User: How can a small protein grip a site where greasy side chains lie among charged ones and exposed backbone? My target is UPF0102 protein C0608_06660 from a Deltaproteobacteria bacterium.

Target sequence: MRGKGGISGAAGEELAAEHLKSSGYRIVERNWRCRQGELDIVAVDGKTLVFVEVKARGAGARTTPLEAVDLYKQRKLIKAAKQYISEKSLGNVGARFDVVTVTQGCDSPVVEIIADAFMLEGGWE

Starting minibinder: MKIIARRGDRSLDVHYASGENNVLVRYEDENGEPAVAAFSLEELGLPPDPTDDEVVDAVERAIAAQ

Modelled complex:
């Protein structure tokens, strides 16, 4: 077994943060909480506000946007993101949700960014 | 963070608070669309705990250079 057991939530978030920075993201907030929910990482990628959900996975797990974050969780994340935007008075900025998976590998963790994993704004219904 | 500058004609909002290392900026890009940027004080060429005016001036230069 490589490392001291599996990847903890805190260790996974740190690895995700490091990977995001090396990929050009600027991290603005971590572990932001409000009445509506929690946001793992808030970042800026280019001109876009990005909310990042971090998923720690065991070896061999498949990673897909639908499998990684279910619809109930997506709705809670969207509500928290809208609260963040309101509290920071950011107005109608472009924003998206990314997922970062941290998967235990044989020699080292594998970190992947799934950009634009789900929409912040559901269409007009 | 608090808004330390607001420019209505360009929708430039600069968010900074004393003791923080990051500056978050909401602005209007070259196409007139809402955009965000984030800068560290080091990237802006600023010392720790700069004045609000120093932050705004540095941000305006950084945004204009894009």
């Amino acid at each position: 077994m490589r490392g001291k057991g599996g990847i903890s939530g805190a260790a996974g978030e740190e690895l995700a943060a490091e990977h995001l920075k090396s990929s050009g993201y600027r991290i603005v907030e971590r572990n932001w909480r409000c009445r509506q929910g929690e946001l793992d990482i808030v970042a800026v990628d280019g001109k876009t506000l990005v909310f990042v959900e971090v998923k720690a996975r065991g070896a061999g797990a498949r990673t897909t946007p639908l499998e990684a974050v279910d619809l109930y969780k997506q709705r809670k994340l969207i509500k928290a993101a809208k609260q963040y935007i309101s509290e920071k008075s950011l107005g109608n900025v472009g924003a998206r949700f990314d997922v970062v998976t941290v998967t235990q590998g044989c020699d080292s963790p594998v970190v992947e960014i799934i950009a634009d994993a789900f929409m912040l704004e559901g269409g007009w219904e | 963070m608090k808004i330390i500058a607001r420019r209505g004609d360009r929708s430039l909002d600069v968010h900074y608070a004393s003791g923080e290392n990051n500056v978050l900026v909401r602005y209007e890009d070259e196409n007139g669309e809402p955009a965000v940027a984030a800068f560290s004080l080091e990237e802006l060429g600023l010392p720790p705990d700069p004045t609000d005016d120093e932050v705004v001036d540095a941000v305006e230069r950084a945004i204009a250079a894009q």

Model: It has to cover the nonpolar surface while leaving polar groups a partner or access to water. Here the binder's strands lie over target V28, V44, L49, L90 and V93, with target R26, K47 and K88 nearby. All structures and binding outcomes here are computed predictions, and none is measured.

User: What happens with the binder mutations L24Y and V36N?

Model: L24, on strand 3, rests against target V28 and L90. V36, on strand 4, touches target V44, T48, L49 and V93 and shares a backbone hydrogen bond with K47. Predicted affinity falls sharply, and no reliable pose emerges. Adding polar groups to a greasy patch may be costly, though the two effects cannot be separated.

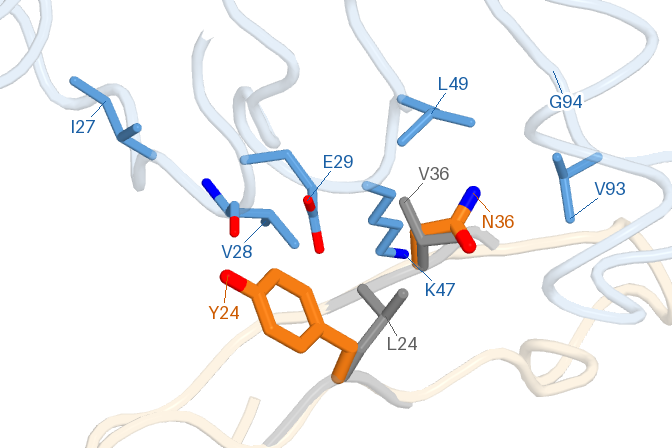
L24Y and V36N are overlaid on the earlier pose near target V28, K47 and L49, with old side chains gray, new ones orange and target residues blue. In every panel, a dashed line is a polar contact in that particular model; the description keeps to bonds found in a majority of the models.

User: What about I3V, L24K and E43S?

Model: I3 grazes target S89, L24 covers target V28 and L90, and loop residue E43 forms a salt bridge with target R26. The combination is predicted to be very damaging. The binder cannot be placed with confidence, perhaps because lysine brings charge to nonpolar surface while serine gives up an ion pair.

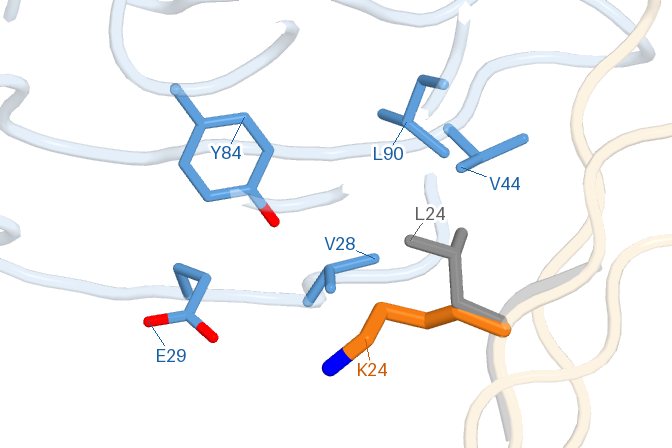
L24K is overlaid on the earlier pose near target V28 and L90.

User: And D13T with N22V?

Model: D13, on strand 2, only brushes target S89, as N22 on strand 3 does target I27. Predicted binding is improved, making this the current lead, on which later trials build. V22 settles against target V28, while T13 skims target K88 and S89. The added nonpolar contact is a plausible cause, but neither mutation is tested alone.

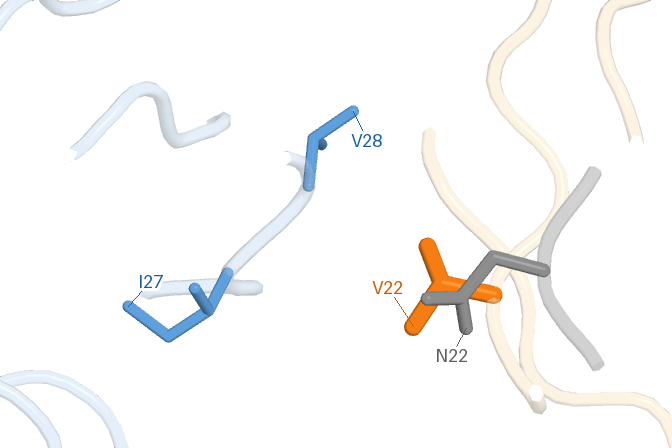
N22V is shown beside target I27 and V28.

User: How do A17N and F39Y fare?

Model: Neither A17 on strand 2 nor F39 on strand 4 has a steady target contact. Predicted affinity rises, and both mutations are kept. N17 hydrogen-bonds to the backbone of target V28, and Y39 grazes target R26. Binder E20 also meets target R30, while binder E30 loses its salt bridge to target K47. The benefit may come from this wider adjustment.

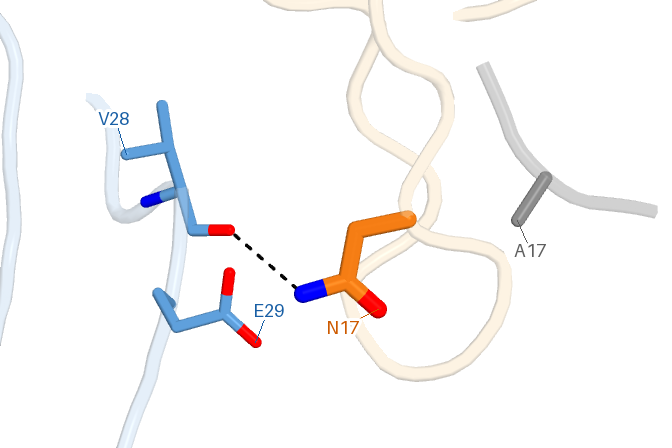
A17N appears near target V28 and E29, with the old binder overlaid on the new pose.

User: What do T13N, L24Y and E43D do?

Model: In the current lead, T13 hydrogen-bonds to the backbone of target S89, L24 covers target V28 and L90, and E43 pairs with target R26. Predicted binding is greatly reduced. N13 loses contact, D43 keeps the salt bridge, and Y24 touches target V28, L49, K88 and L90 and hydrogen-bonds to Y84. Binder H15 shifts from target K88 to S89 and L90, so accommodating the tyrosine hydroxyl may disturb neighbouring interactions.

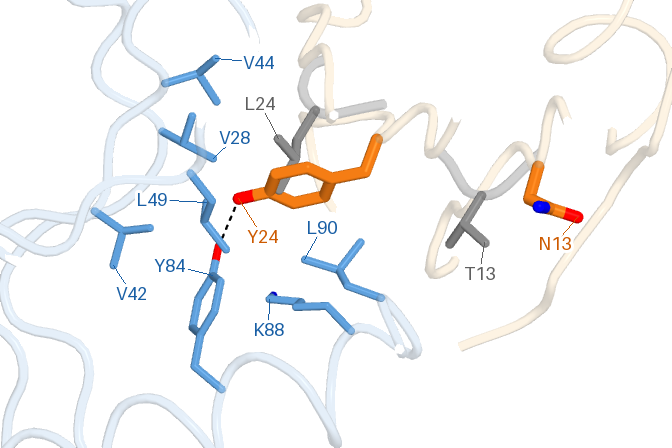
L24Y and T13N are shown with target V28, Y84, K88 and L90.

User: Suppose the mutations are T13K and N17E.

Model: T13 and N17 bond to the target backbone at S89 and V28, respectively. Predicted binding is essentially unchanged, so the current lead stays. K13 keeps its bond, E17 has no steady contact, and binder M1 now touches target V28. The N17 bond seems dispensable, or its loss is offset.

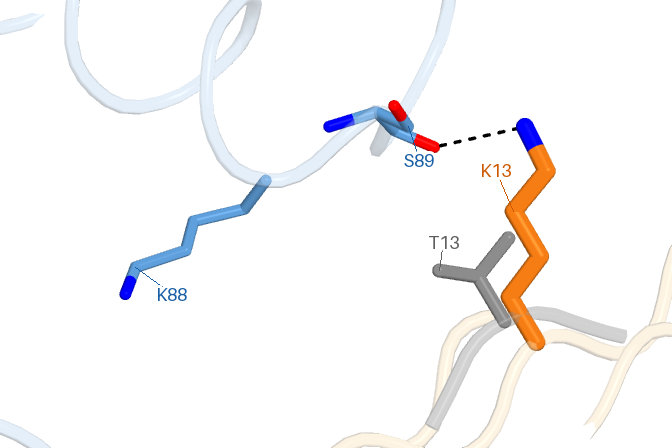
T13K is shown beside target K88 and S89.

User: What about R26Q and Q66K?

Model: Binder R26, on strand 3, lies against target L90 and hydrogen-bonds to its backbone, while the terminal Q66 brushes target K47. The pair is predicted to diminish binding. Q26 touches target L90 and V93 without that bond, and K66 has no steady partner. Glutamine may be too short to stand in for arginine.

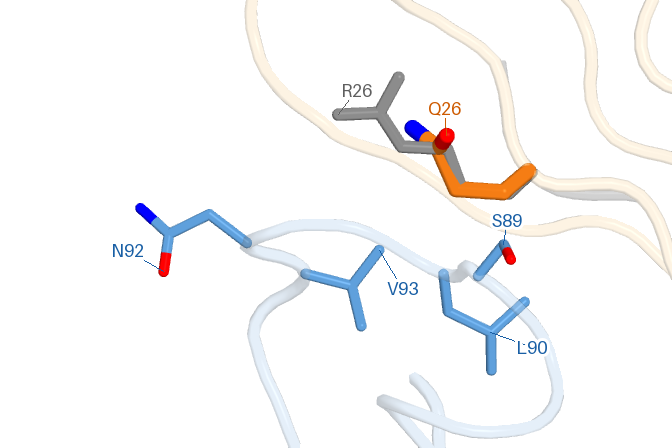
Binder R26Q is shown near target L90, N92 and V93.

User: And I4V, A38R and E43D?

Model: I4 grazes target S89. A38, on strand 4, fits against target R26 and V44, its backbone bonding to that arginine, which also pairs with binder E43. Predicted affinity falls steeply, leaving no dependable pose. A bulky cation at position 38 could crowd and repel target R26, although the other mutations may contribute.

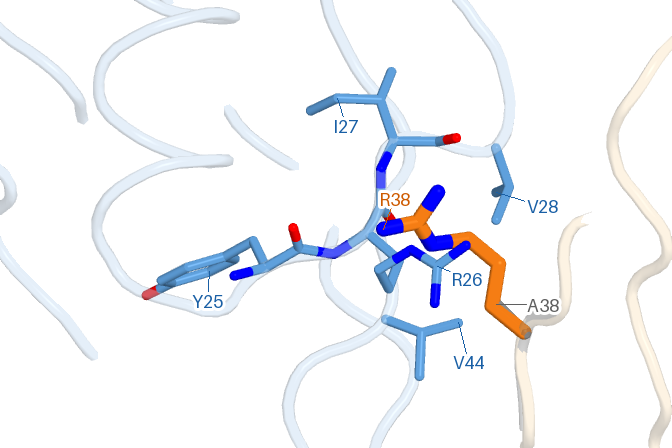
A38R is overlaid on the earlier pose near target R26 and V44.

User: How does K2R with V36A compare?

Model: K2, on strand 1, hydrogen-bonds to target S89, and V36 contacts target V44, K47, T48 and L49. These mutations are predicted to be tolerated, with no clear gain, and are not kept. R2 loses contact, while A36 retains target V44 and the backbone bond to K47. That backbone pairing may matter more than side-chain bulk.

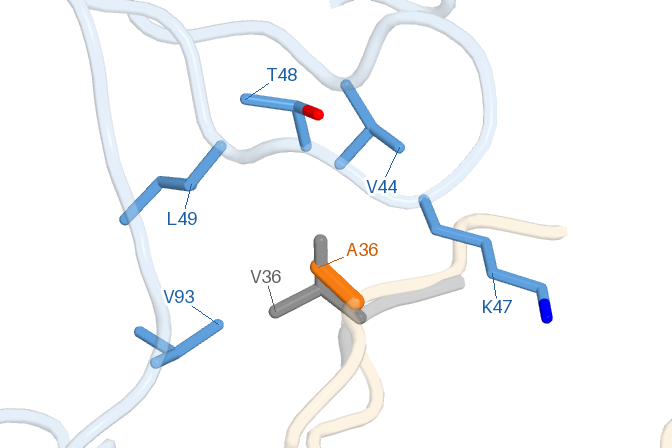
V36A is shown with target V44, K47, T48 and L49.

User: What comes of I3R and V55M?

Model: Neither I3 on strand 1 nor V55 in the helix steadily touches the target. Together the mutations are predicted to boost binding, and they join the current lead. R3 takes over from binder K2 in hydrogen-bonding to target S89, while M55 makes no steady contact. Arginine may reach that serine more comfortably, but swapping one bond for another does not clearly explain the gain.

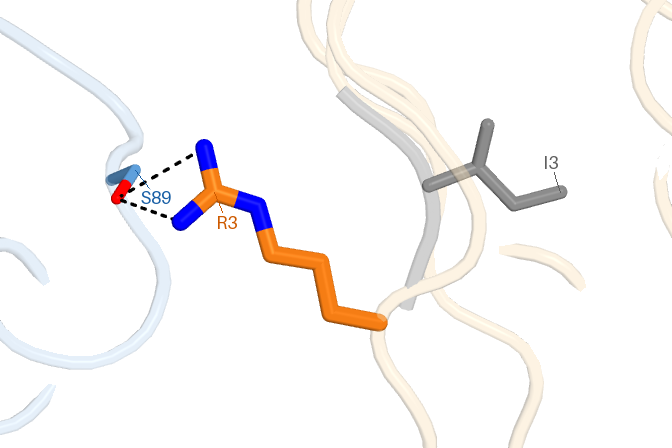
I3R appears beside target S89, with the old binder overlaid on the new pose.

User: And the pair E20A and L24A?

Model: Loop residue E20 leans on target R30, and L24 on target V28 and L90. Predicted binding is severely reduced, with no trustworthy pose. Alanine probably leaves the nonpolar patch underfilled, and removing the glutamate may add to the cost.

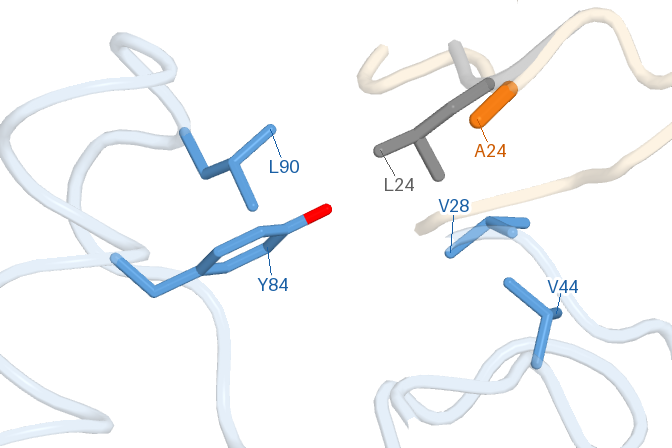
L24A is shown with target V28, V44, Y84 and L90.

User: What does E20W do alone?

Model: It replaces the acidic side chain lying against target R30. Predicted affinity falls. W20 spreads over target I27, E29 and R30, but the broader contact apparently does not make up for losing a negative charge beside arginine.

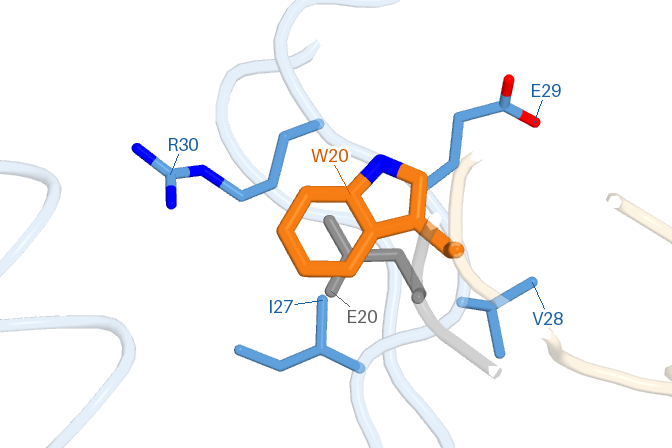
E20W is shown beside target I27, E29 and R30.

User: How about A35L and E43L?

Model: A35, on strand 4, lightly touches target K47 and V93, and E43 pairs with target R26. This trial is predicted to be highly damaging. No convincing pose is found. Leucine cannot preserve the salt bridge, and extra bulk at position 35 might disturb the adjacent backbone pairing.

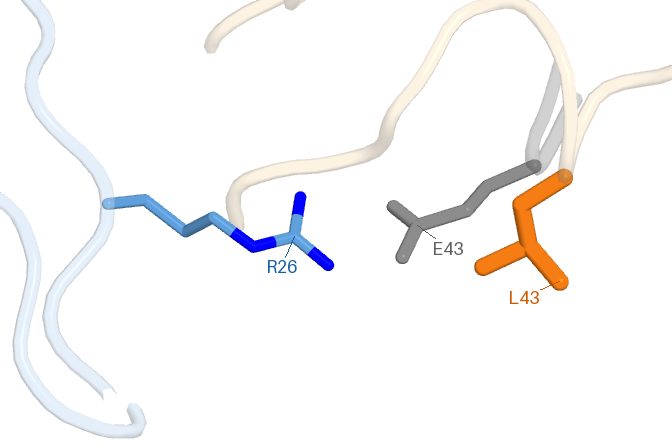
E43L is overlaid on the earlier pose beside target R26.

User: And L24F alone?

Model: L24 still sits against target V28 and L90. The mutation is predicted to be advantageous and is carried forward. F24 keeps both contacts and reaches target V44 and L49, though binder V36 loses touch with target V93. The ring likely fills the patch more fully than leucine, without the hydroxyl that tyrosine has to accommodate.

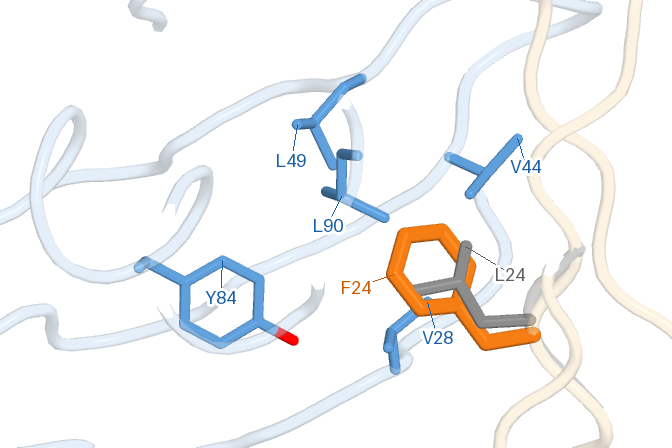
L24F is shown among target V28, V44, L49 and L90.

User: What happens with R6Y, G8P and V14I?

Model: R6 on strand 1, G8 in a loop and V14 on strand 2 all lack steady target contacts. Predicted affinity rises, so all three mutations enter the current lead. Only Y6 gains a contact, against target S89. Proline might stiffen the loop and isoleucine support the strand, but their separate contributions are unknown.

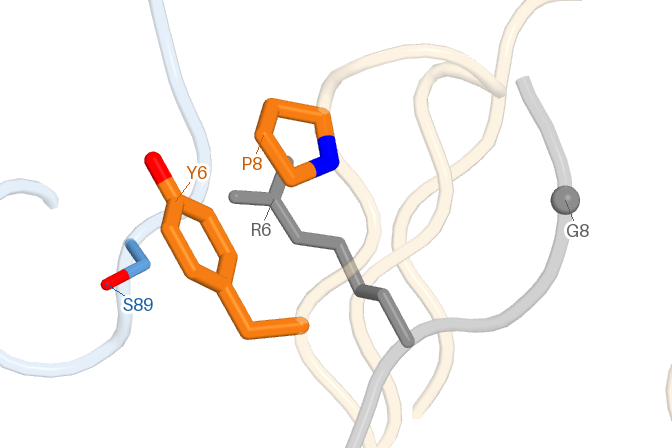
R6Y and G8P appear with target S89, with the old binder overlaid on the new pose.

User: What about N17H and E20N?

Model: N17 bonds to the backbone of target V28, and E20 now forms a salt bridge with target R30. Predicted binding is reduced. H17 merely brushes target E29, while N20 takes over the bond to target V28. As with tryptophan at position 20, the missing charge is a likely cost.

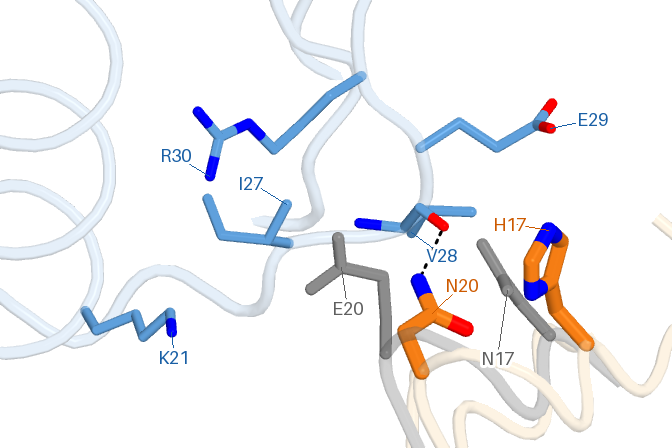
N17H and E20N are shown near target V28, E29 and R30.

User: And D9R with T13A?

Model: Loop residue D9 has no steady partner, while T13 rests on target S89 and bonds to its backbone. Predicted binding is about the same, and the current lead stands. R9 makes no lasting contact and A13 only skims target K88 and S89, suggesting that the threonine's bond contributes little.

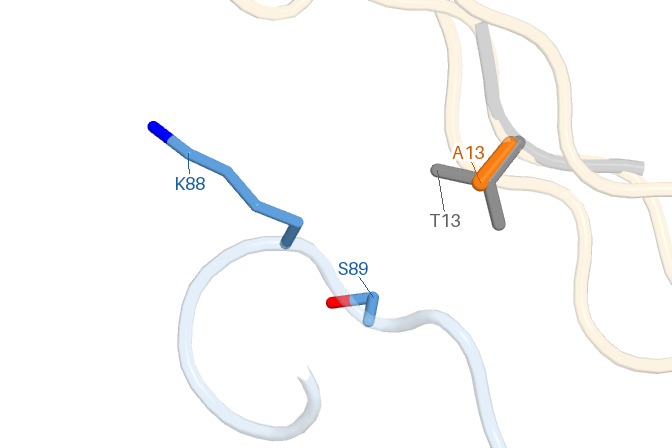
T13A is shown beside target K88 and S89.

User: How do Y27K, V36I and A38N fare?

Model: Y27, on strand 3, grazes target K47. V36 touches target V44, T48 and L49 and pairs with the K47 backbone, while A38 meets target R26 and V44. The set is predicted to diminish binding greatly. K27 loses contact, and I36 touches target V44 and V93 but loses the backbone pairing. N38 gains a hydrogen bond to target R26, yet binder H15 and R26 lose theirs to target K88 and N92. Larger side chains on strand 4 may push the sheet out of position.

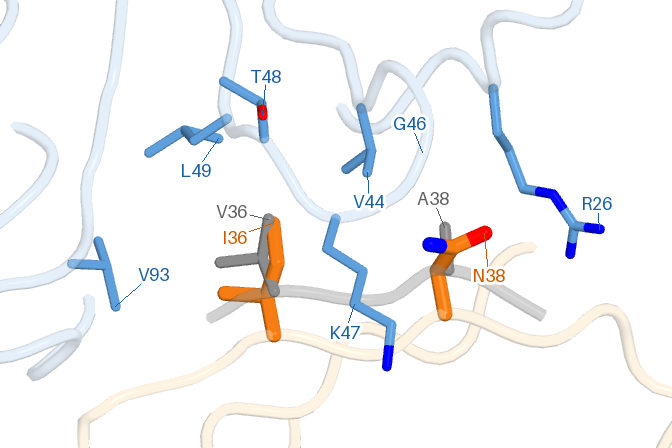
V36I and A38N are shown with target R26, V44, K47 and V93.

User: Which design is best overall, and what does this target want?

Model: The best design carries I3R, R6Y, G8P, D13T, V14I, A17N, N22V, L24F, F39Y and V55M. Its predicted binding is greatly improved over the start, and its interface is modelled with confidence.

Final sequence: MKRIAYRPDRSLTIHYNSGENVVFVRYEDENGEPAVAAYSLEELGLPPDPTDDEMVDAVERAIAAQ

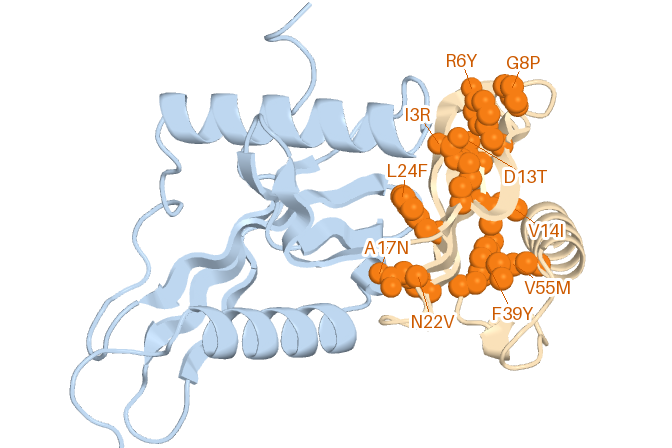
The whole final complex shows the target in pale blue and the binder in pale orange, with side chains that differ from the start as orange spheres.

The predictions favor a nonpolar centre, with binder F24 covering target V28, V44, L49 and L90, and binder V22 alongside. Phenylalanine at position 24 is the only gain traced to a single mutation. On strand 4 they favor compact residues: valine or alanine at 36, paired with the target K47 backbone, and alanine at 38.

Around that centre, they favor binder glutamates at 20 and 43, facing target R30 and R26, and a binder arginine at 26 reaching the target L90 backbone. Binder R3, Y6 and H15 engage target E87 to S89, while binder positions 13 and 17 appear more forgiving.

They argue against polar or tiny side chains at binder position 24, added bulk on strand 4 at 35, 36 or 38, and removing either glutamate, although most of those warnings rest on combined mutations. Extra contacts alone do not ensure better predicted binding.